Side-chain replacements in a minibinder against aspartate 1-decarboxylase

The target was bacterial aspartate 1-decarboxylase.

Target sequence: MTEATRLFMYGKIHRATVTGADVDYVGSITVDPLLLAAAGIYPHTMVDVVNVTSGERIQTYVIEGPAGGGDICLNGAAAHKFRAGDLAIIMAYEQVPLSQLPGRVSRAVHVDGRNRLVFVDKHVTPSLDDLGRNSRLGEKYRSVPEAEKA

Starting binder sequence: SDEEVRQRILELGRGEQSTNPQYTIPHYIALLEEDDDEEVIKMLVEILKKAGYDASEPEGMTKEELKEALEELLEELDEEEEEKQ

Computed backbone of the complex, before any changes:
């Protein structure tokens, strides 16, 4: 690879309600495929899962639950760090060449208490030239000292 | 891609019975907000027809009217689910 890359968070499921924790199953997280599709997350890929209440963070892979079942289940050893009713953030990352970051879309899936979709936020990554630049704000901060002009 | 996301949601929804519209309706509404998609509109009209809406009314609805009718249907389904508990 001749160009530098960065991990880019391309999709997440934000503050979903954990519906179960199964210590005896294979280490994974079970997720409703409707939510996976909305976030652009494939089964068998790695995700980070954060417990909002405790701050615990794990990494595991995704498997599908029943479509439209609303399941969010932590399996295996990860089950010790979550309980049904906890809020979780599920985040997926991909390696992206620096030149492909501007304009790249990240999807944040927001759900209700039954893990039904409320909306999807699509966040467009700005170019470095656009960082901190608000067309009106940039004009406000630009000054030209009069002594230097004279 | 957005097209891959749309296609997968539609495939998952085609396998659903009317008892699961509580989960599919929000996804279809979100797809409609992103783009005027004739296939999504057609699927939503069929959901309303199965729920007892007059067939001529759903097919003549604007995007906003269709969304409102589906939100009302979702509320009715939520109430039915609560009554079963």
């Amino acid at each position: 690879m001749t160009e530098a890359t960065r991990l880019f968070m391309y999709g997440k499921i934000h503050r979903a309600t954990v519906t179960g924790a199964d210590v005896d199953y294979v280490g994974s997280i079970t997720v409703d495929p409707l939510l996976l599709a909305a976030a652009g997350i494939y089964p068998h890929t790695m995700v980070d899962v954060v417990n909002v209440t405790s701050g615990e963070r794990i990494q595991t892979y995704v498997i599908e639950g029943p479509a439209g079942g609303g399941d969010i289940c932590l399996n295996g050893a990860a089950a010790h760090k979550f309980r049904a009713g906890d809020l979780a953030i599920i985040m997926a990352y991909e390696q992206v060449p620096l030149s492909q970051l501007p304009g790249r879309v990240s999807r944040a899936v927001h759900v209700d208490g039954r893990n039904r979709l409320v909306f999807v936020d699509k966040h467009v990554t700005p170019s470095l030239d656009d960082l901190g630049r608000n067309s009106r704000l940039g004009e406000k901060y630009r000054s030209v000292p009069e002594a230097e002009k004279a | 891609s957005d097209e891959e996301v749309r296609q997968r949601i539609l495939e998952l929804g085609r396998g659903e019975q009317s008892t699961n519209p509580q989960y599919t309706i929000p996804h279809y509404i979100a797809l409609l907000e992103e783009d005027d998609d004739e296939e999504v509109i057609k699927m939503l009209v069929e959901i309303l027809k199965k729920a007892g809406y007059d067939a001529s009314e759903p097919e003549g609805m604007t995007k906003e009217e269709l969304k409102e009718a589906l939100e009302e249907l979702l509320e009715e389904l939520d109430e039915e689910e609560e009554e079963k508990q």

All structures and binding effects reported here were predicted by computation, not measured in a laboratory.

The first mutant carried Q22Y, H27F and D78W; predicted binding was greatly diminished. Binder Gln22 had grazed target Arg114 and Arg116, Asp78 had formed salt bridges with both, and His27 had rested on target Leu34 and Leu117. Tryptophan cannot pair charges with arginine, but the mutant had no reliable pose, and no replacement could be singled out.

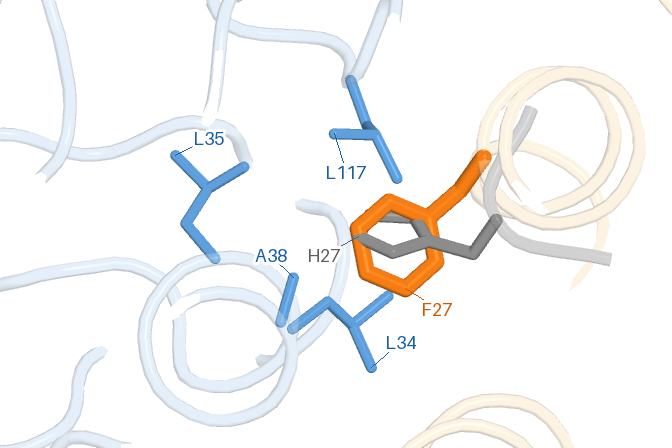
H27F beside target Leu34, Leu35, Ala38 and Leu117, with the old side chain gray, the new one orange and target residues blue. The close-ups each come from a single predicted structure, whose polar contacts are dashed; only those that persist from model to model count as bonds in the text.

Comparing V5M, P26Q and E34Q with the best design so far, the predicted advantage lay with the existing design. Binder Val5 had skimmed target Ala37, Ala38 and Gly40, Pro26 had lain against Leu117, and Glu34 had paired with Arg107 and Lys122. Losing the proline ring or the negative charge may have mattered, but the mutant's placement was uncertain.

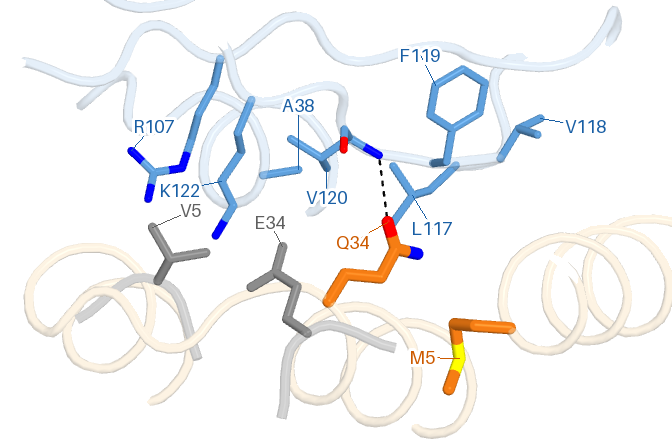
E34Q and V5M with target Ala38, Arg107, Leu117 to Val120, and Lys122.

Once L12W, Y23T and E82D were made, the binder was expected to grip far more loosely. Its Leu12 had covered target Pro33 and Leu34, while Glu82 had no lasting contact. Binder Tyr23 had lain across target Gly68 to Gly70 and Arg116 and hydrogen-bonded to the Arg114 backbone. Threonine may have been too short and tryptophan too bulky, though no dependable pose emerged to show either.

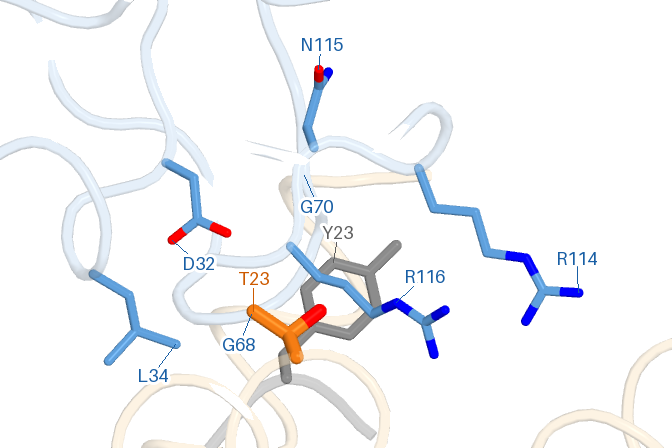
Y23T overlaid on the earlier pose, with target Asp32, Leu34, Gly68, Gly70 and Arg114 to Arg116.

The next mutant carried P26S alone; computed binding fell sharply. Binder Pro26, in helix 2, had packed against target Leu117, and with serine the binder could not be placed reliably. Proline's nonpolar ring probably suited the leucine, and its rigidity may also have shaped the helix.

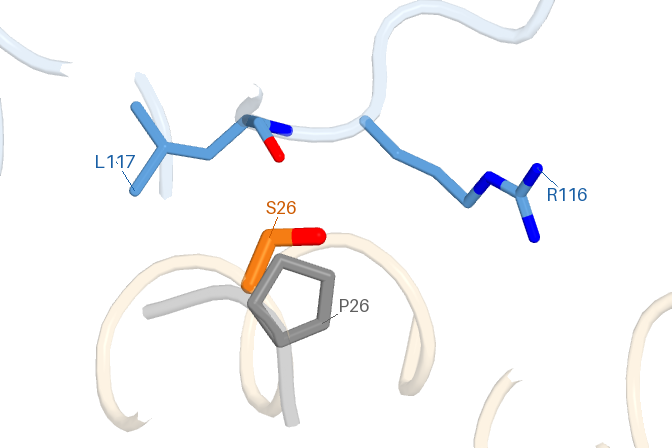
P26S overlaid on the earlier pose, with target Arg116 and Leu117.

For V5I against the best design so far, the predicted advantage went to the mutant, which was carried forward. In binder helix 1, valine had only brushed target Ala37, Ala38 and Gly40, whereas isoleucine packed against Arg107. The extra carbon apparently extended its reach while keeping the branched shape.

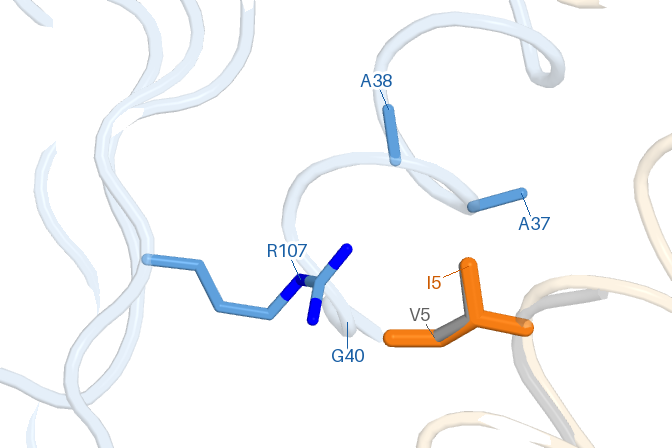
V5I with target Ala37, Ala38, Gly40 and Arg107.

With T19K, Q22A and L44M added, the binder was predicted to hold more tightly, and all three were kept. Binder positions 19 and 44 made no persistent target contact before or after. Gln22 had grazed target Arg114 and Arg116, and alanine grazed only Arg116. The contacts did not explain the gain.

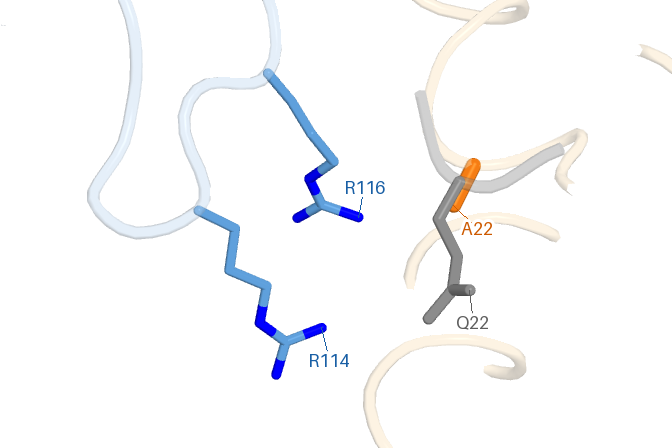
Q22A with target Arg114 and Arg116.

Mutant P26S was then made on this updated design; modelled binding was greatly diminished. Again the binder lacked a credible pose without the proline that had met target Leu117. The intervening replacements had not made serine tolerable.

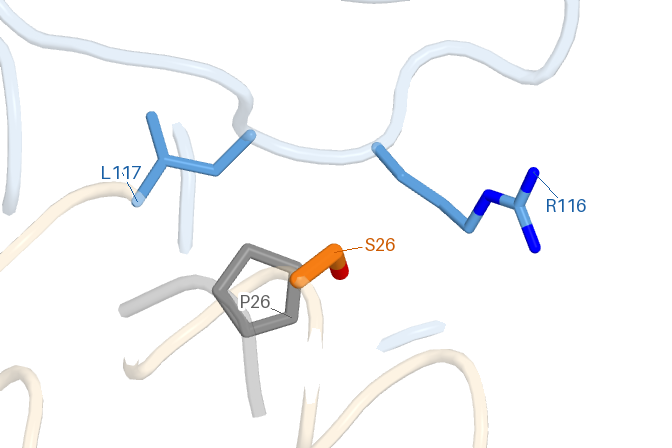
P26S with target Arg116 and Leu117.

Between E16V and the best design so far, the prediction favored the mutant, and it was retained. Binder Glu16, in helix 1, had no stable target contact, but valine settled against Ala67. A compact nonpolar side chain plausibly suited that small, uncharged loop residue better than a carboxylate did.

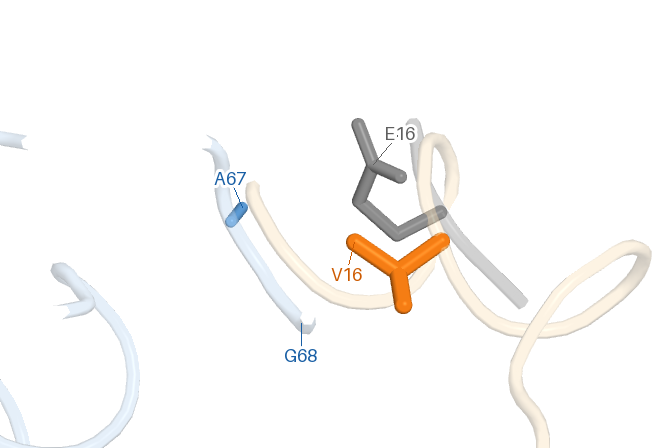
E16V with target Ala67 and Gly68.

After L12K, H27A and E34Q, the expected grip was much looser. Binder Leu12 had packed against target Pro33 and Leu34, His27 against Leu34 and Leu117, and Glu34 had only lightly touched Arg107 and Lys122. No trustworthy pose was found. Adding charge on one side of target Leu34 and removing bulk on the other may have left it poorly covered.

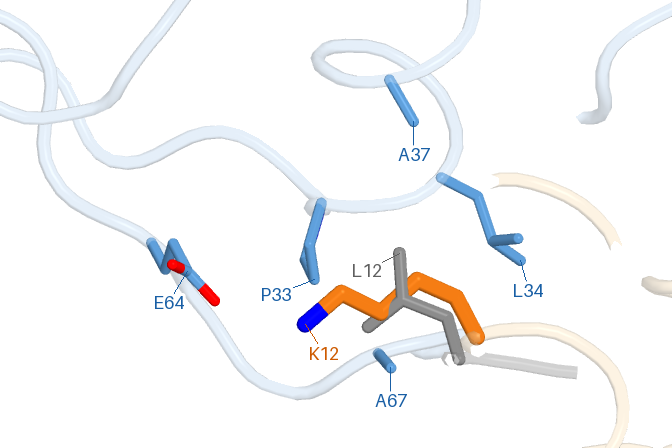
L12K with target Pro33, Leu34, Ala37, Glu64 and Ala67.

Another mutant combined E4L, R8K and L12E; predicted binding dropped steeply. Binder position 4 still skimmed target Tyr42, and Lys8 met Ala37 as arginine had. Glu12 stayed on target Pro33 and Leu34 but brought its negative charge close to Glu64. Repulsion and a charge on a nonpolar patch were plausible causes, though not isolated. New packing of binder Ile9 on target Ala37 and Val16 on Gly68 did not compensate.

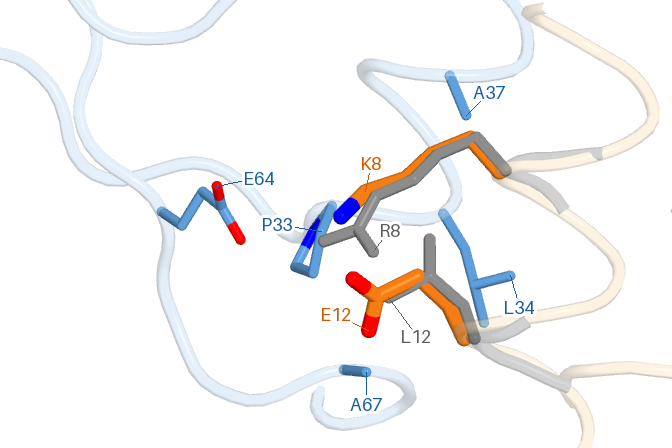
L12E and R8K with target Pro33, Leu34, Ala37, Glu64 and Ala67.

Against R8E, P26V and L74I, the best design so far held a large computed advantage. Binder Arg8 had rested on target Ala37, Pro26 on Leu117, and Leu74 had brushed Arg116. The mutant's pose was unresolved. Charge reversal near target Glu64 and loss of the proline were both possible causes.

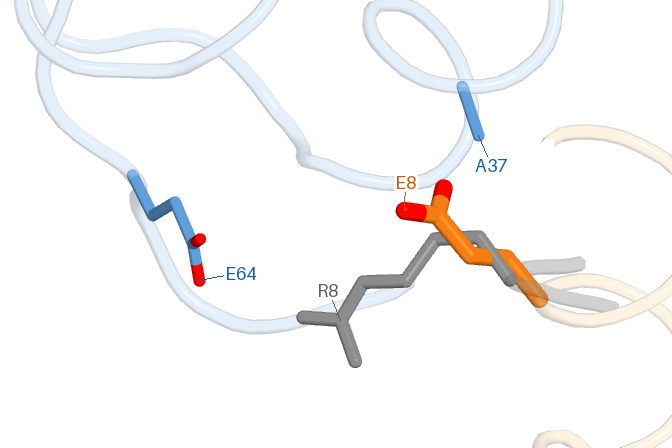
R8E with target Ala37 and Glu64.

Once H27F was made alone, the binder was predicted to grip about as tightly as before, and the replacement was not kept. Phenylalanine retained histidine's contacts with target Leu34 and Leu117 and added Leu35 and Ala38. Binder Ile9 also reached target Ala38, and Val16 reached Gly68, while Tyr23 exchanged its hydrogen bond to the Arg114 backbone for one to Asp32. Broader packing thus brought no clear gain.

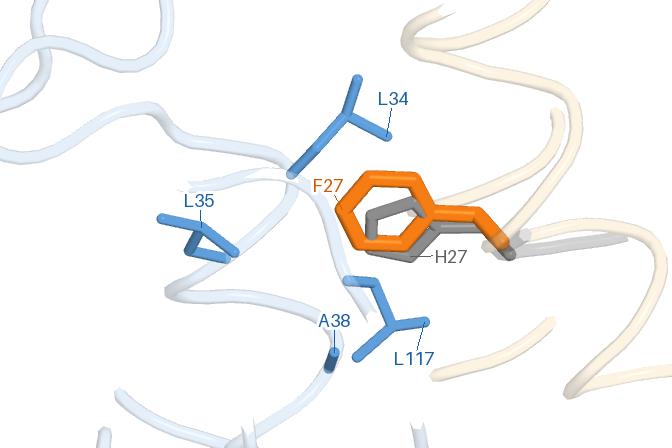
H27F with target Leu34, Leu35, Ala38 and Leu117.

The following mutant carried I5L, R8K and P26A; modelled binding was much reduced. Binder Ile5 had packed against target Gly40 and Arg107, Arg8 against Ala37, and Pro26 against Leu117. The mutant could not be positioned with confidence. Given the P26S results, losing proline was the likeliest cause, although the other replacements may have contributed.

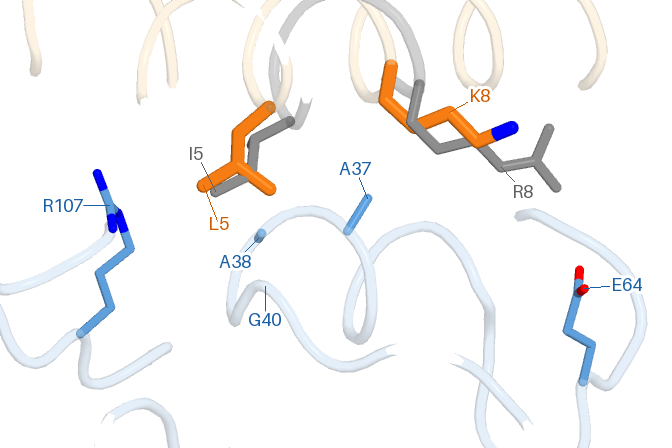
I5L and R8K with target Ala37, Ala38, Gly40, Glu64 and Arg107.

For H27F, A30Y and L74M versus the best design so far, the predicted edge belonged to the mutant, which was carried forward. Binder Phe27 and its surroundings shifted contacts as with H27F alone. Ala30 had scarcely reached target Leu117, whereas tyrosine lay against both Leu117 and Val120. Met74, like leucine, only grazed target Arg116. Since H27F alone had tied, the new ring on this hydrophobic surface was a likely contributor, but A30Y was never tested separately.

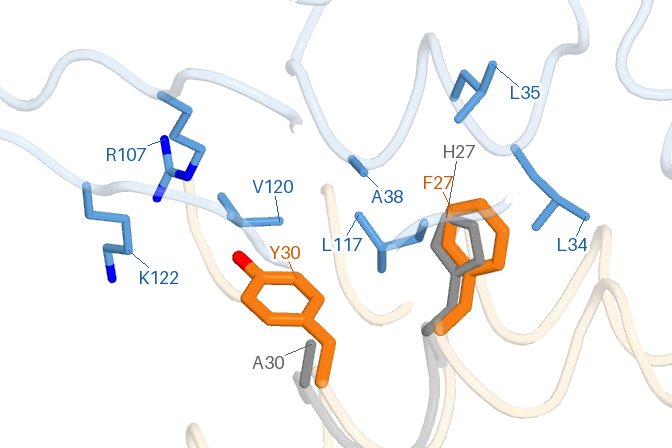
H27F and A30Y with target Leu34, Leu35, Ala38, Arg107, Leu117, Val120 and Lys122.

With F27M, M74Q and E82D in place, the binder was expected to hold more loosely. Its Met27 kept target Leu34 and Leu117 and formed a backbone hydrogen bond with the latter, but lost Leu35 and Ala38. Binder Gln74 packed more closely on target Arg116, and Asp82 preserved the salt bridge to Arg114. Despite new contacts from binder Ala22, Tyr30 and Asp78, packing was lost between Ile5 and target Gly40, Tyr23 and Asp32, and Pro26 and Leu117. The interface may have shifted unfavorably, though no single replacement could be blamed.

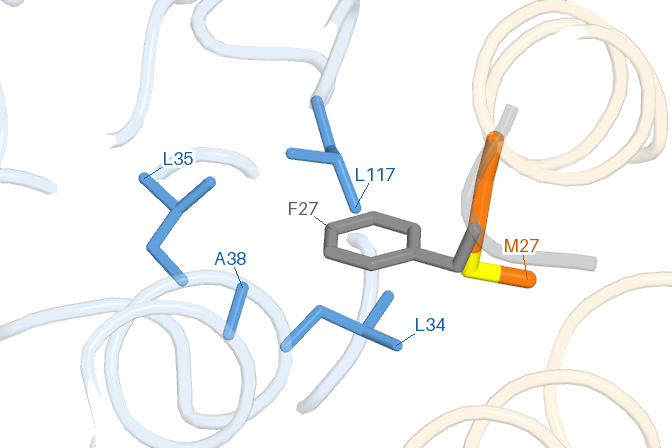
F27M with target Leu34, Leu35, Ala38 and Leu117.

A further mutant carried R8W, P26I and E34Q; predicted binding was severely diminished. Binder Arg8 had lain on target Ala37, hydrogen-bonded to the Ile41 backbone and paired with Glu64. Pro26 had met target Leu117, and Glu34 had paired with Lys122. The mutant gave no reliable pose, and the loss of either charge or of the proline could have contributed.

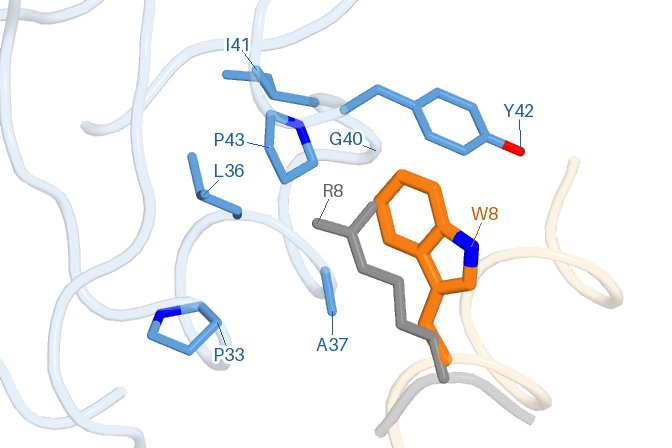
R8W with target Pro33, Leu36, Ala37 and Gly40 to Pro43.

The best design overall carried V5I, E16V, T19K, Q22A, H27F, A30Y, L44M and L74M. Its interface was modelled with confidence, and its predicted binding was far better than that of the starting binder.

Final binder sequence: SDEEIRQRILELGRGVQSKNPAYTIPFYIYLLEEDDDEEVIKMMVEILKKAGYDASEPEGMTKEELKEALEELMEELDEEEEEKQ

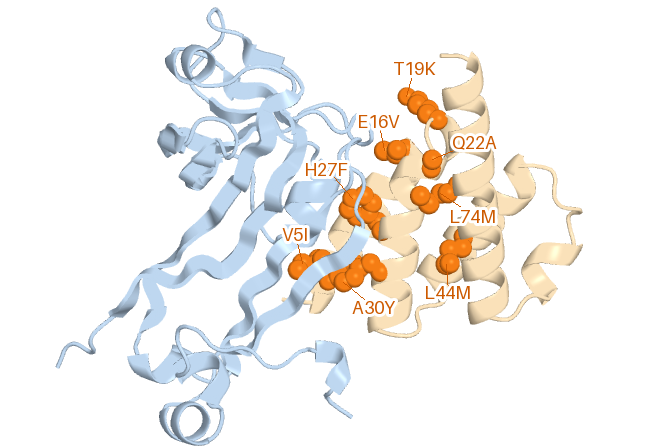
The final complex, with the target pale blue, the binder pale orange and side chains that differ from the start as orange spheres.

Overall, the predictions favored nonpolar cover of the target surface around Leu34 and Leu117. Binder helix 2 supplied Pro26 against Leu117 and aromatic rings at positions 27 and 30, which reached Ala38 and Val120, respectively. Its Tyr23 spanned target Leu34, Gly68, Gly70 and Arg116 and hydrogen-bonded to Asp32 and the Asn115 backbone. Helix 1 supplied aliphatic side chains at positions 5, 9, 12 and 16, with Ile5 and Val16 each predicted to help in isolation. Complementary charges surrounded this core: binder Arg8 faced target Glu64, Asp2 and Glu34 faced the Arg107 and Lys122 region, and Asp78 and Glu82 faced the Arg114 and Arg116 loop.

The predictions most clearly disfavored replacing binder Pro26: every mutant lacking it fared worse, although only serine was tested alone. They also disfavored charge or bulk at position 12, a shorter side chain at 23, replacement of Arg8, and neutralizing Glu34 or Asp78, but these changes were seen only in combination with others.